The target is a protein from Ignavibacteriota annotated as containing a putative restriction endonuclease domain; the sequence here may be just one domain of it. The site comprises its N-terminal segment, a nearby helix and loop, an exposed strand, and the start of a later helix.

Target sequence: MKVTYQDILALGETNRRIELFDGECIMPAMPTSQHQYIATRLAVYIFNYVEGRGLGKTFGSPVDVYVSETTVLQPDLSYLSNERLFIDDGNKLNGAPDLVIEILSQATEQRDRTFKFREYTRSGAKEYWLVSPDKKEIEVYQNSEKGFEPAALYRRSDTLNTPLFGDIQLKVGLIFE

Starting minibinder: MSEEALRELIEAAVEAARARGVSIEGLRIEDIGDGIRISADPSMTRENFRVLKEFIREAARRL

Here is the predicted structure of the unmutated complex.
């Protein structure tokens, strides 16, 4: 028997975030202050760019990305283009947003590089970023007919750009301090 | 999650099951580092699955 999204909704309000991985319930621990600092800086940068140009919505965590009744994921950060706003029903995203960002930790990295990687590929994400606090790097994957393929690795001294945002020019070192 | 918080949750689940006359057979709780995983193994019955859902609710409420 597998836990479903309907089972999670039936719980009502809760104090903890709950993700579903093929019917397995995961309740993550509170993230570290370092994780949240990086997430906040990156979110502000992307939000200011997106909002300033009317490109769509930026989401922090948590937001439910509904893949199926047994798989519901919560990315650290995401961007949903105007073209795809229809997947946002006010309660959840019915498919992956155009950009999904996961900030790695030792405990989550395996899931971020395996299960989440596959599910976001299959559910409509165009880019997947893996942010490494330890390495101060951003790995960028872009979706294709073959799934997510490596597109770039940005180091602390680099400036990131992406076809999703045109000329964003994100100075990678600034999100890590 | 602290070991104390996890122990308290497990004790609550056992007590709830005892009060209902229902086994926790097939309930799996795993510390995965920065969180917990709660699932049902193949031996889980429909009756015990209700206990698993109650455990998820209690864990999400307490943590």
């Amino acid at each position: 028997m597998k836990v479903t999204y309907q089972d999670i909704l039936a719980l009502g309000e809760t104090n903890r975030r709950i993700e579903l991985f093929d019917g397995e319930c995961i309740m993550p621990a509170m993230p570290t202050s370092q994780h949240q600092y990086i997430a906040t800086r990156l979110a502000v940068y992307i939000f200011n760019y997106v909002e300033g140009r009317g490109l769509g919505k930026t989401f922090g965590s948590p937001v439910d990305v509904y893949v199926s009744e047994t798989t519901v994921l919560q990315p650290d950060l995401s961007y949903l283009s105007n073209e795809r706003l229809f997947i946002d029903d006010g309660n959840k995203l019915n498919g992956a947003p155009d950009l999904v960002i996961e900030i790695l930790s030792q405990a989550t990295e395996q899931r971020d590089r395996t299960f989440k990687f596959r599910e976001y590929t299959r559910s409509g994400a165009k880019e997947y970023w893996l942010v490494s606090p330890d390495k101060k790097e951003i790995e960028v994957y872009q979706n294709s007919e073959k799934g997510f393929e490596p597109a770039a690795l940005y180091r602390r001294s680099d400036t990131l750009n992406t076809p999703l945002f045109g000329d964003i020019q994100l100075k990678v070192g600034l999100i890590f301090e | 999650m602290s070991e104390e918080a996890l122990r308290e949750l497990i004790e609550a689940a056992v007590e709830a099951a005892r009060a209902r006359g229902v086994s926790i057979e097939g309930l799996r709780i795993e510390d995965i580092g920065d969180g917990i995983r709660i699932s049902a193994d193949p031996s889980m019955t429909r009756e015990n699955f209700r206990v698993l859902k109650e455990f998820i609710r209690e864990a999400a409420r307490r943590l």

All structures and binding effects here are computed by a model, not measured. Substitutions are always in the binder, and each variant is built on and compared with the reference, the best design so far.

Initially, the binder's second strand pairs with target Cys25 and Met27, while its second helix lies across target Val3, Leu11 and Met27.

What happens with p.Arg37Asn and p.Ser39Pro in the second strand, plus p.Leu52Tyr in the second helix? The variant ranks worse, and its pose is uncertain. Binder Arg37 originally forms a salt bridge with target Glu24, which Ser39 also touches. Asparagine lacks the charge and proline suits strands poorly, so either could be responsible.

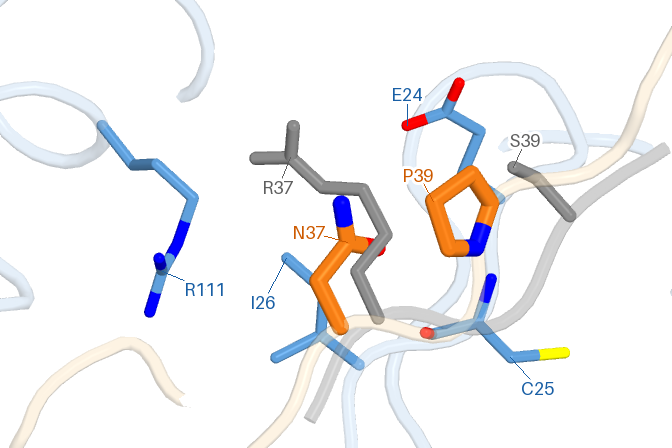
The p.Arg37Asn and p.Ser39Pro substitutions beside target Glu24, Ile26 and Arg111, with old side chains gray, new ones orange and target residues blue. Here and below, any dashes link polar atoms that lie close in one sampled model; some don't hold up in repeat predictions, and the text doesn't count them.

How does p.Ile36Leu, in the same strand, fare alone? It is predicted to destabilize the complex, and no reliable placement emerges. Binder Ile36 meets target Met27 through both backbone hydrogen bonding and packing. Leucine is equally large but lacks the β-branch that suits strands, which may matter here.

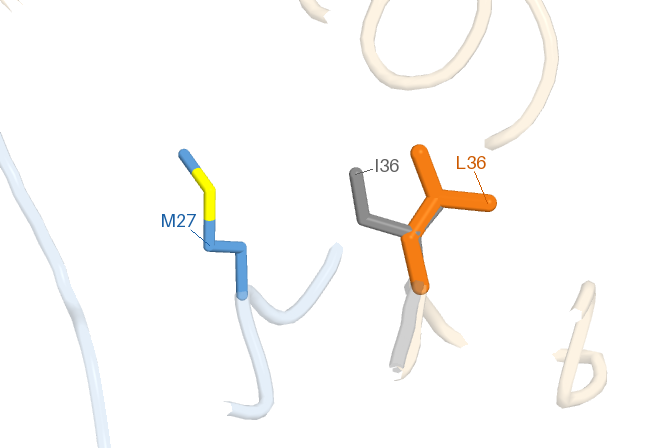
The p.Ile36Leu substitution beside target Met27.

What about p.Arg37Ile, p.Ala40Lys, p.Ile56Ala and p.Leu63Lys together? The calculation disfavors them and cannot settle on a pose. Isoleucine cannot keep the salt bridge to target Glu24, and alanine removes much of the binder side chain that covers target Val3, Cys25 and Met27. Either might contribute.

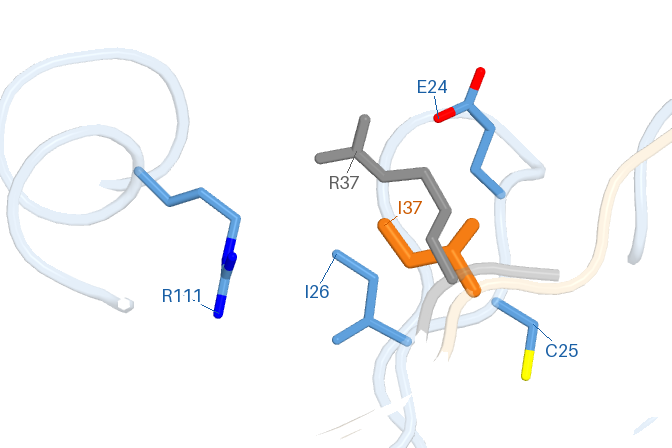
The p.Arg37Ile substitution, overlaid on the reference pose, near target Glu24 and Ile26.

Where do p.Gly33Val, p.Ser39Lys and p.Phe49Arg lead? To a predicted loss, with the binder's position unresolved. In the reference, helix residue Phe49 rests on target Met1, Lys2 and Val3. Arginine plausibly fits that largely nonpolar patch badly, though it is not tested alone.

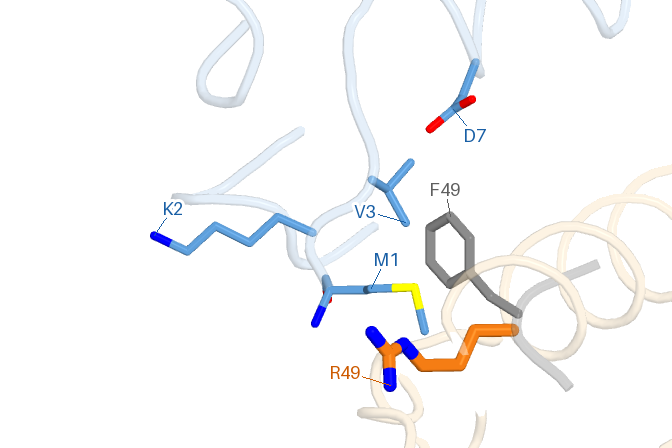
The p.Phe49Arg substitution, overlaid on the reference pose, near target Met1, Lys2 and Val3.

What does p.Asp34Phe do in the loop before the second strand? It ranks worse. Binder Asp34 makes a backbone hydrogen bond with target Ala29 and touches target Ala107. A bulky ring may suit this turn less than a short polar group, but no trustworthy pose confirms that.

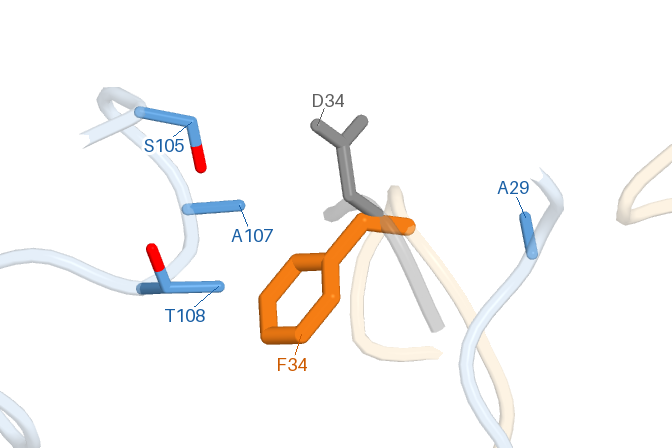
The p.Asp34Phe substitution near target Ala29, Ser105 and Ala107.

How do p.Ile36Lys, p.Arg37Glu and p.Leu63Met compare? They are predicted to destabilize the complex, leaving its geometry in doubt. The reference pose suggests electrostatic trouble: lysine would bring charge toward nonpolar target Met27, and glutamate would face the like charge of target Glu24.

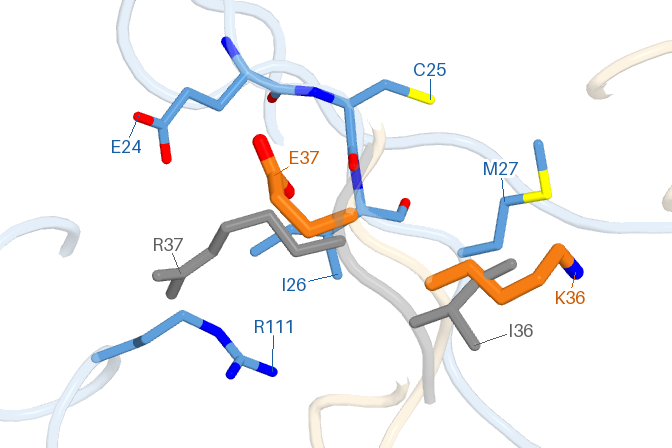
The p.Ile36Lys and p.Arg37Glu substitutions, overlaid on the reference pose, near target Glu24 and Met27.

What follows from p.Glu25Lys, p.Arg57Tyr, p.Arg61Lys and p.Leu63Phe? A predicted gain, and this variant becomes the reference. In the binder's helix, Arg57 packs only against target Leu11, whereas tyrosine also reaches target Thr14 and Met27 and hydrogen-bonds to the target's Gly12 backbone. Binder Asp41 gains a backbone bond with target Met1, although Lys53 loses its salt bridge to target Asp7. Binder positions 61 and 63 give up backbone bonds, and 25 stays off the interface. The broad tyrosine ring is a plausible contributor, but its effect is not isolated.

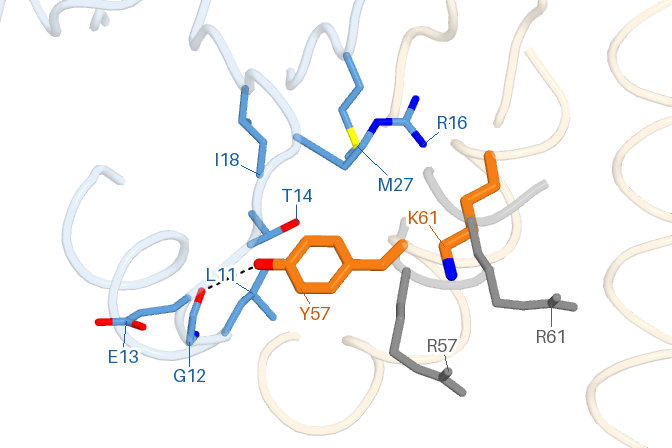
The p.Arg57Tyr and p.Arg61Lys substitutions, with the old binder overlaid on the new pose, near target Leu11, Gly12, Thr14 and Met27.

What is the effect of p.Thr45Met, p.Phe49Trp and p.Ala60Arg? The variant ranks far worse and has no dependable pose. Binder Phe49 already sits against target Met1, Val3, Asp7 and Leu11, and Ala60 against target Met27. Tryptophan may crowd the first patch, or arginine bring unwelcome charge to the second.

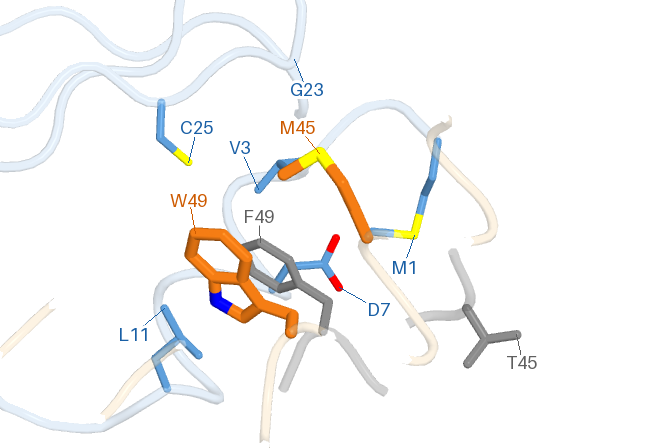
The p.Phe49Trp and p.Thr45Met substitutions, overlaid on the reference pose, near target Met1, Val3 and Leu11.

How are p.Arg37Lys, p.Phe49Tyr, p.Lys61Tyr and p.Phe63Met received? The calculation strongly disfavors them, and the docking is unclear. Lysine keeps its charge but may pair less well with target Glu24, while tyrosine at binder position 49 adds a hydroxyl near nonpolar target Val3. The cause remains open.

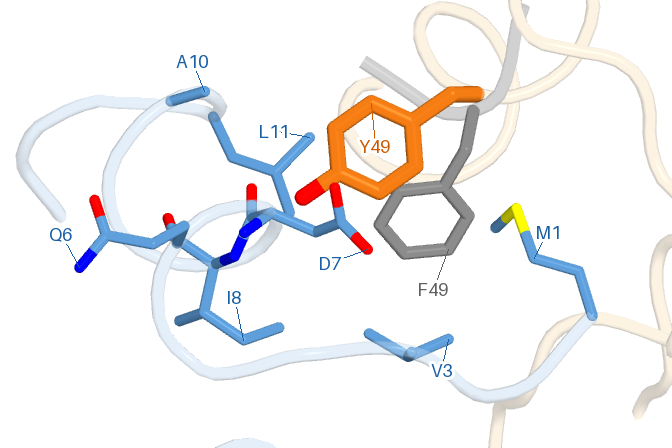
The p.Phe49Tyr substitution, overlaid on the reference pose, near target Met1, Val3 and Leu11.

And p.Gly35Ala, p.Ala40Gly and p.Phe63Trp? These bring a predicted loss, without a credible pose. Binder Gly35 grazes target Met27, Pro28 and Ala29, where a methyl group might intrude. At the strand's other end, glycine removes the methyl that touches target Met1 and could loosen the backbone pairing.

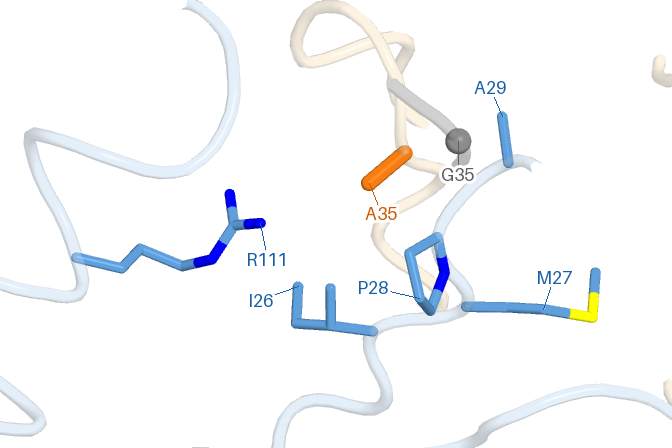
The p.Gly35Ala substitution near target Met27, Pro28 and Ala29.

What comes of the loop substitutions p.Ile32Trp, p.Asp34Tyr and p.Met44Phe? They are predicted to destabilize the complex greatly. The original side chains touch target Ile26, Ala107 and Met1, respectively. Aromatic rings may be too bulky at these spots, though the new arrangement is too uncertain to tell.

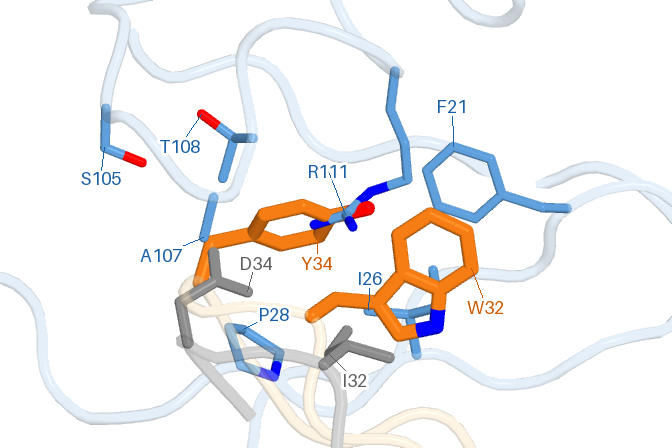
The p.Ile32Trp and p.Asp34Tyr substitutions, overlaid on the reference pose, near target Ile26 and Ala107.

How do p.Arg37Lys and p.Phe49Tyr behave alongside p.Lys53Gln and p.Ile56Tyr? This combination ranks worse, with no firm placement. The first two recur from an earlier disfavored variant, which casts suspicion on their fit at target Glu24 and Val3 without separating them. Binder position 53 also stays polar beside target Leu11.

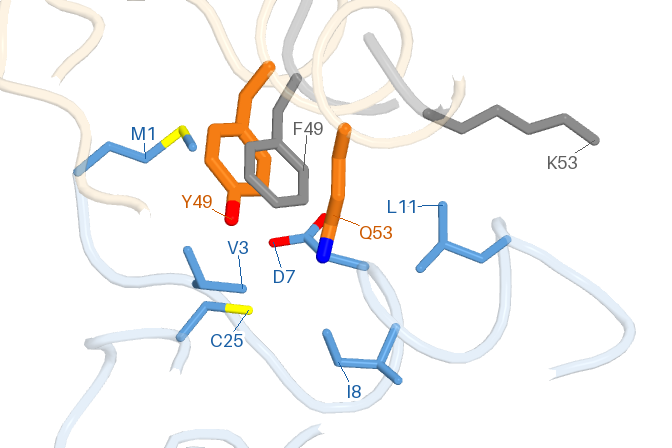
The p.Phe49Tyr and p.Lys53Gln substitutions near target Val3, Asp7 and Leu11.

What does p.Lys53Leu do by itself in the second helix? It gives a large predicted gain and is carried into the reference. Both side chains pack against target Leu11, but leucine does so without a charge, probably a better match for that hydrophobic surface. Contacts also shift elsewhere: binder Ile38 picks up target Met27, and Tyr57 trades target Thr14 for Glu13 and Arg16, while some packing on target Met1 is lost.

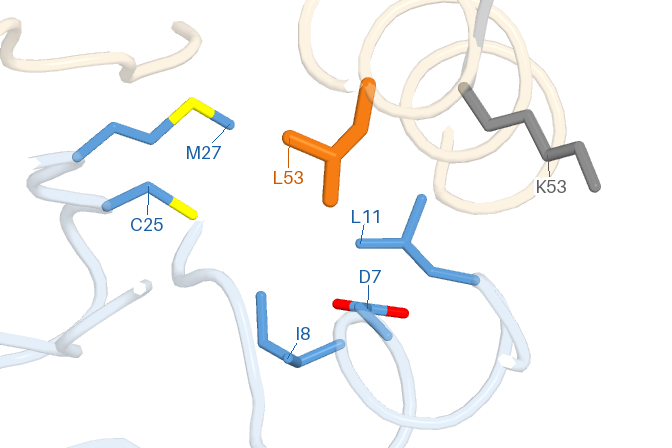
The p.Lys53Leu substitution near target Asp7, Leu11 and Met27.

What changes with p.Ile36Val, p.Pro42Glu and p.Met44Val? The ranking is essentially unchanged, so the reference stands. Binder Val36, β-branched like isoleucine, keeps the backbone bond to target Met27 and packs against it. Glu42 bonds to the backbone of target Met1, but binder Asp41 loses its own bond there and Val44 scarcely reaches it. These effects may cancel.

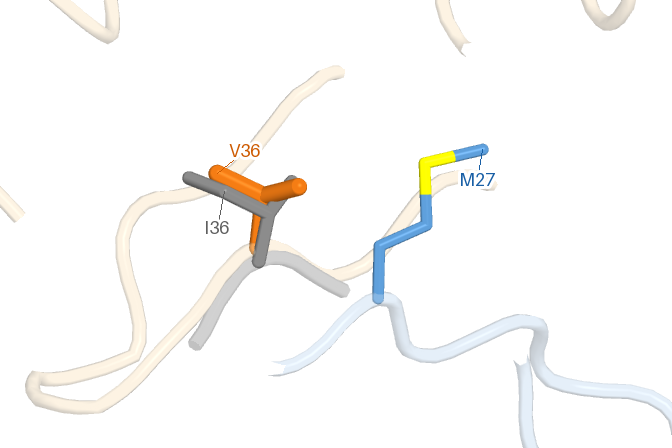
The p.Ile36Val substitution beside target Met27.

Where do p.Ile38Leu, p.Arg50Met, p.Leu53Tyr and p.Phe63Leu rank? Far worse. Binder Tyr53 leaves target Leu11 for Arg17, Ile18, Cys25 and Met27. Binder Met50 cannot keep arginine's salt bridge with target Asp7, Leu38 no longer packs on target Met27, and Leu63 loses a backbone bond with target Met30. Backbone pairing with target Met1 also disappears, so the new contacts seem to come at the expense of established ones.

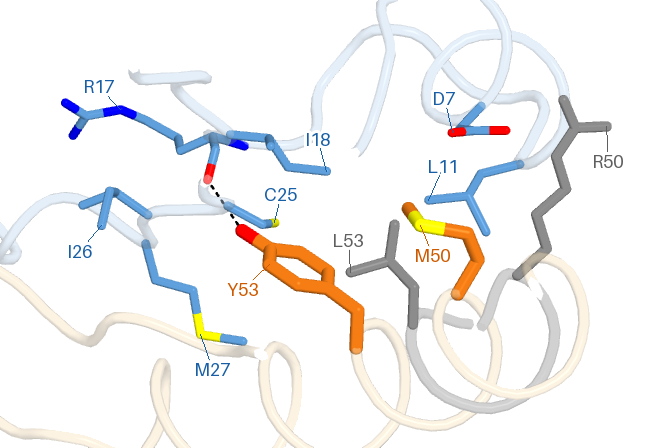
The p.Leu53Tyr and p.Arg50Met substitutions near target Asp7, Leu11, Ile18 and Met27.

What results from p.Asp34Glu, p.Ile38Phe and p.Tyr57Arg? A large predicted loss. Binder positions 34 and 38 keep their contacts, but Arg57 retains only target Leu11, abandoning target Glu13, Arg16, Ile18 and Met27. Binder Lys61 also loses its salt bridge to target Glu13. This supports a role for the tyrosine without proving it.

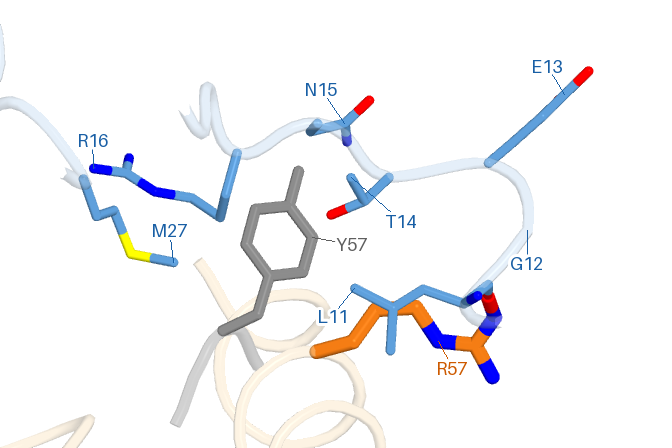
The p.Tyr57Arg substitution near target Leu11, Glu13, Arg16 and Met27.

What about p.Ile36Val with p.Phe49Leu and p.Ala60Met? They are predicted to stabilize the complex, and all enter the reference. Binder Val36 preserves the strand pairing, and Leu49 still covers target Met1 and Val3. Where Ala60 only brushes target Met27, methionine extends over target Met27, Pro28 and Ala29. That added nonpolar packing may explain the result, even though binder Leu53 loses touch with target Leu11, but no variant isolates it.

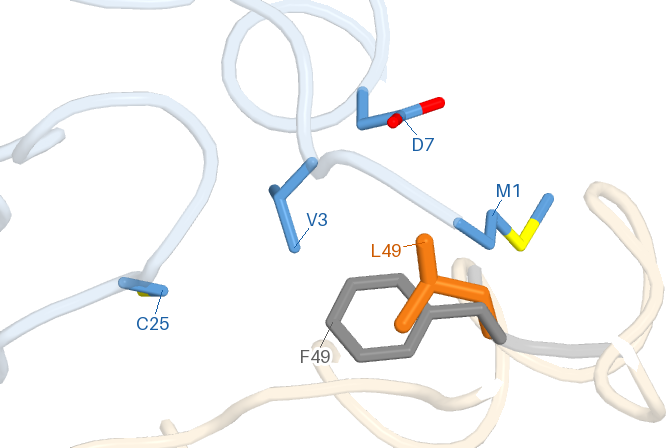
The p.Phe49Leu substitution near target Met1 and Val3.

How do p.Asp34Glu, p.Ile38Leu, p.Ala40Asp and p.Pro42Gly fare? They are strongly disfavored by the calculation. Binder Glu34 hydrogen-bonds to target Ser105 but lacks aspartate's salt bridge with target Arg111. Binder Asp40 still bonds to target Met1, though no longer backbone to backbone, and Met44 loses its packing there. Leu38 keeps its contacts. Both ends of the binder's strand may therefore be less well anchored.

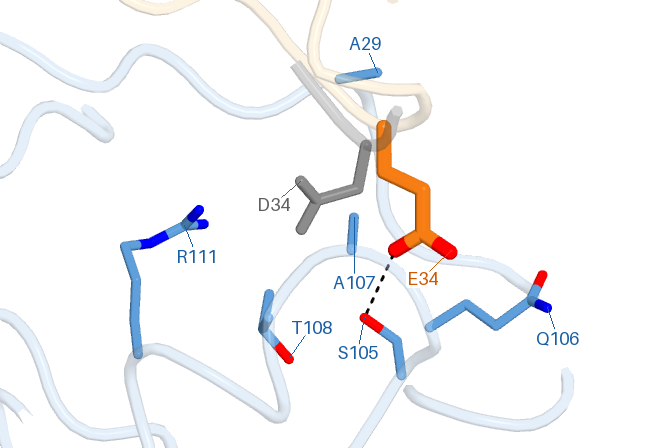
The p.Asp34Glu substitution near target Ser105, Ala107 and Arg111.

The best design overall carries p.Glu25Lys, p.Ile36Val, p.Phe49Leu, p.Lys53Leu, p.Arg57Tyr, p.Ala60Met, p.Arg61Lys and p.Leu63Phe. It ranks far better than the start, and its interface is predicted with confidence.

Its sequence: MSEEALRELIEAAVEAARARGVSIKGLRIEDIGDGVRISADPSMTRENLRVLLEFIYEAMKRF

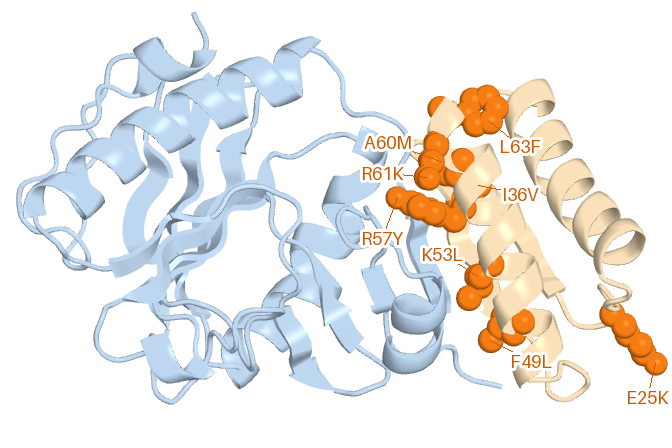
The final complex, with the target pale blue, the binder pale orange and the substituted side chains as orange spheres.

The predictions favor a binder whose backbone at positions 34, 36, 38 and 40 pairs with target Ala29, Met27, Cys25 and Met1. Along that stretch they favor Asp34 near target Arg111, valine or isoleucine at 36, Arg37 against target Glu24, and Ile38 on target Met27.

On the binder's helix, they favor leucine or phenylalanine at 49 over target Met1 and Val3, with Tyr57 and Met60 around target Met27. Leucine in place of lysine at 53 is the best-supported single predicted gain. Binder Arg46 and Arg50 complement target Asp7, and Lys61 complements target Glu13.

The calculation argues directly against leucine at binder position 36 and phenylalanine at 34. More tentatively, since the evidence comes from combined substitutions, it argues against replacing Arg37 or Tyr57, disturbing the pairing with target Met1, and placing charge or extra bulk at 49.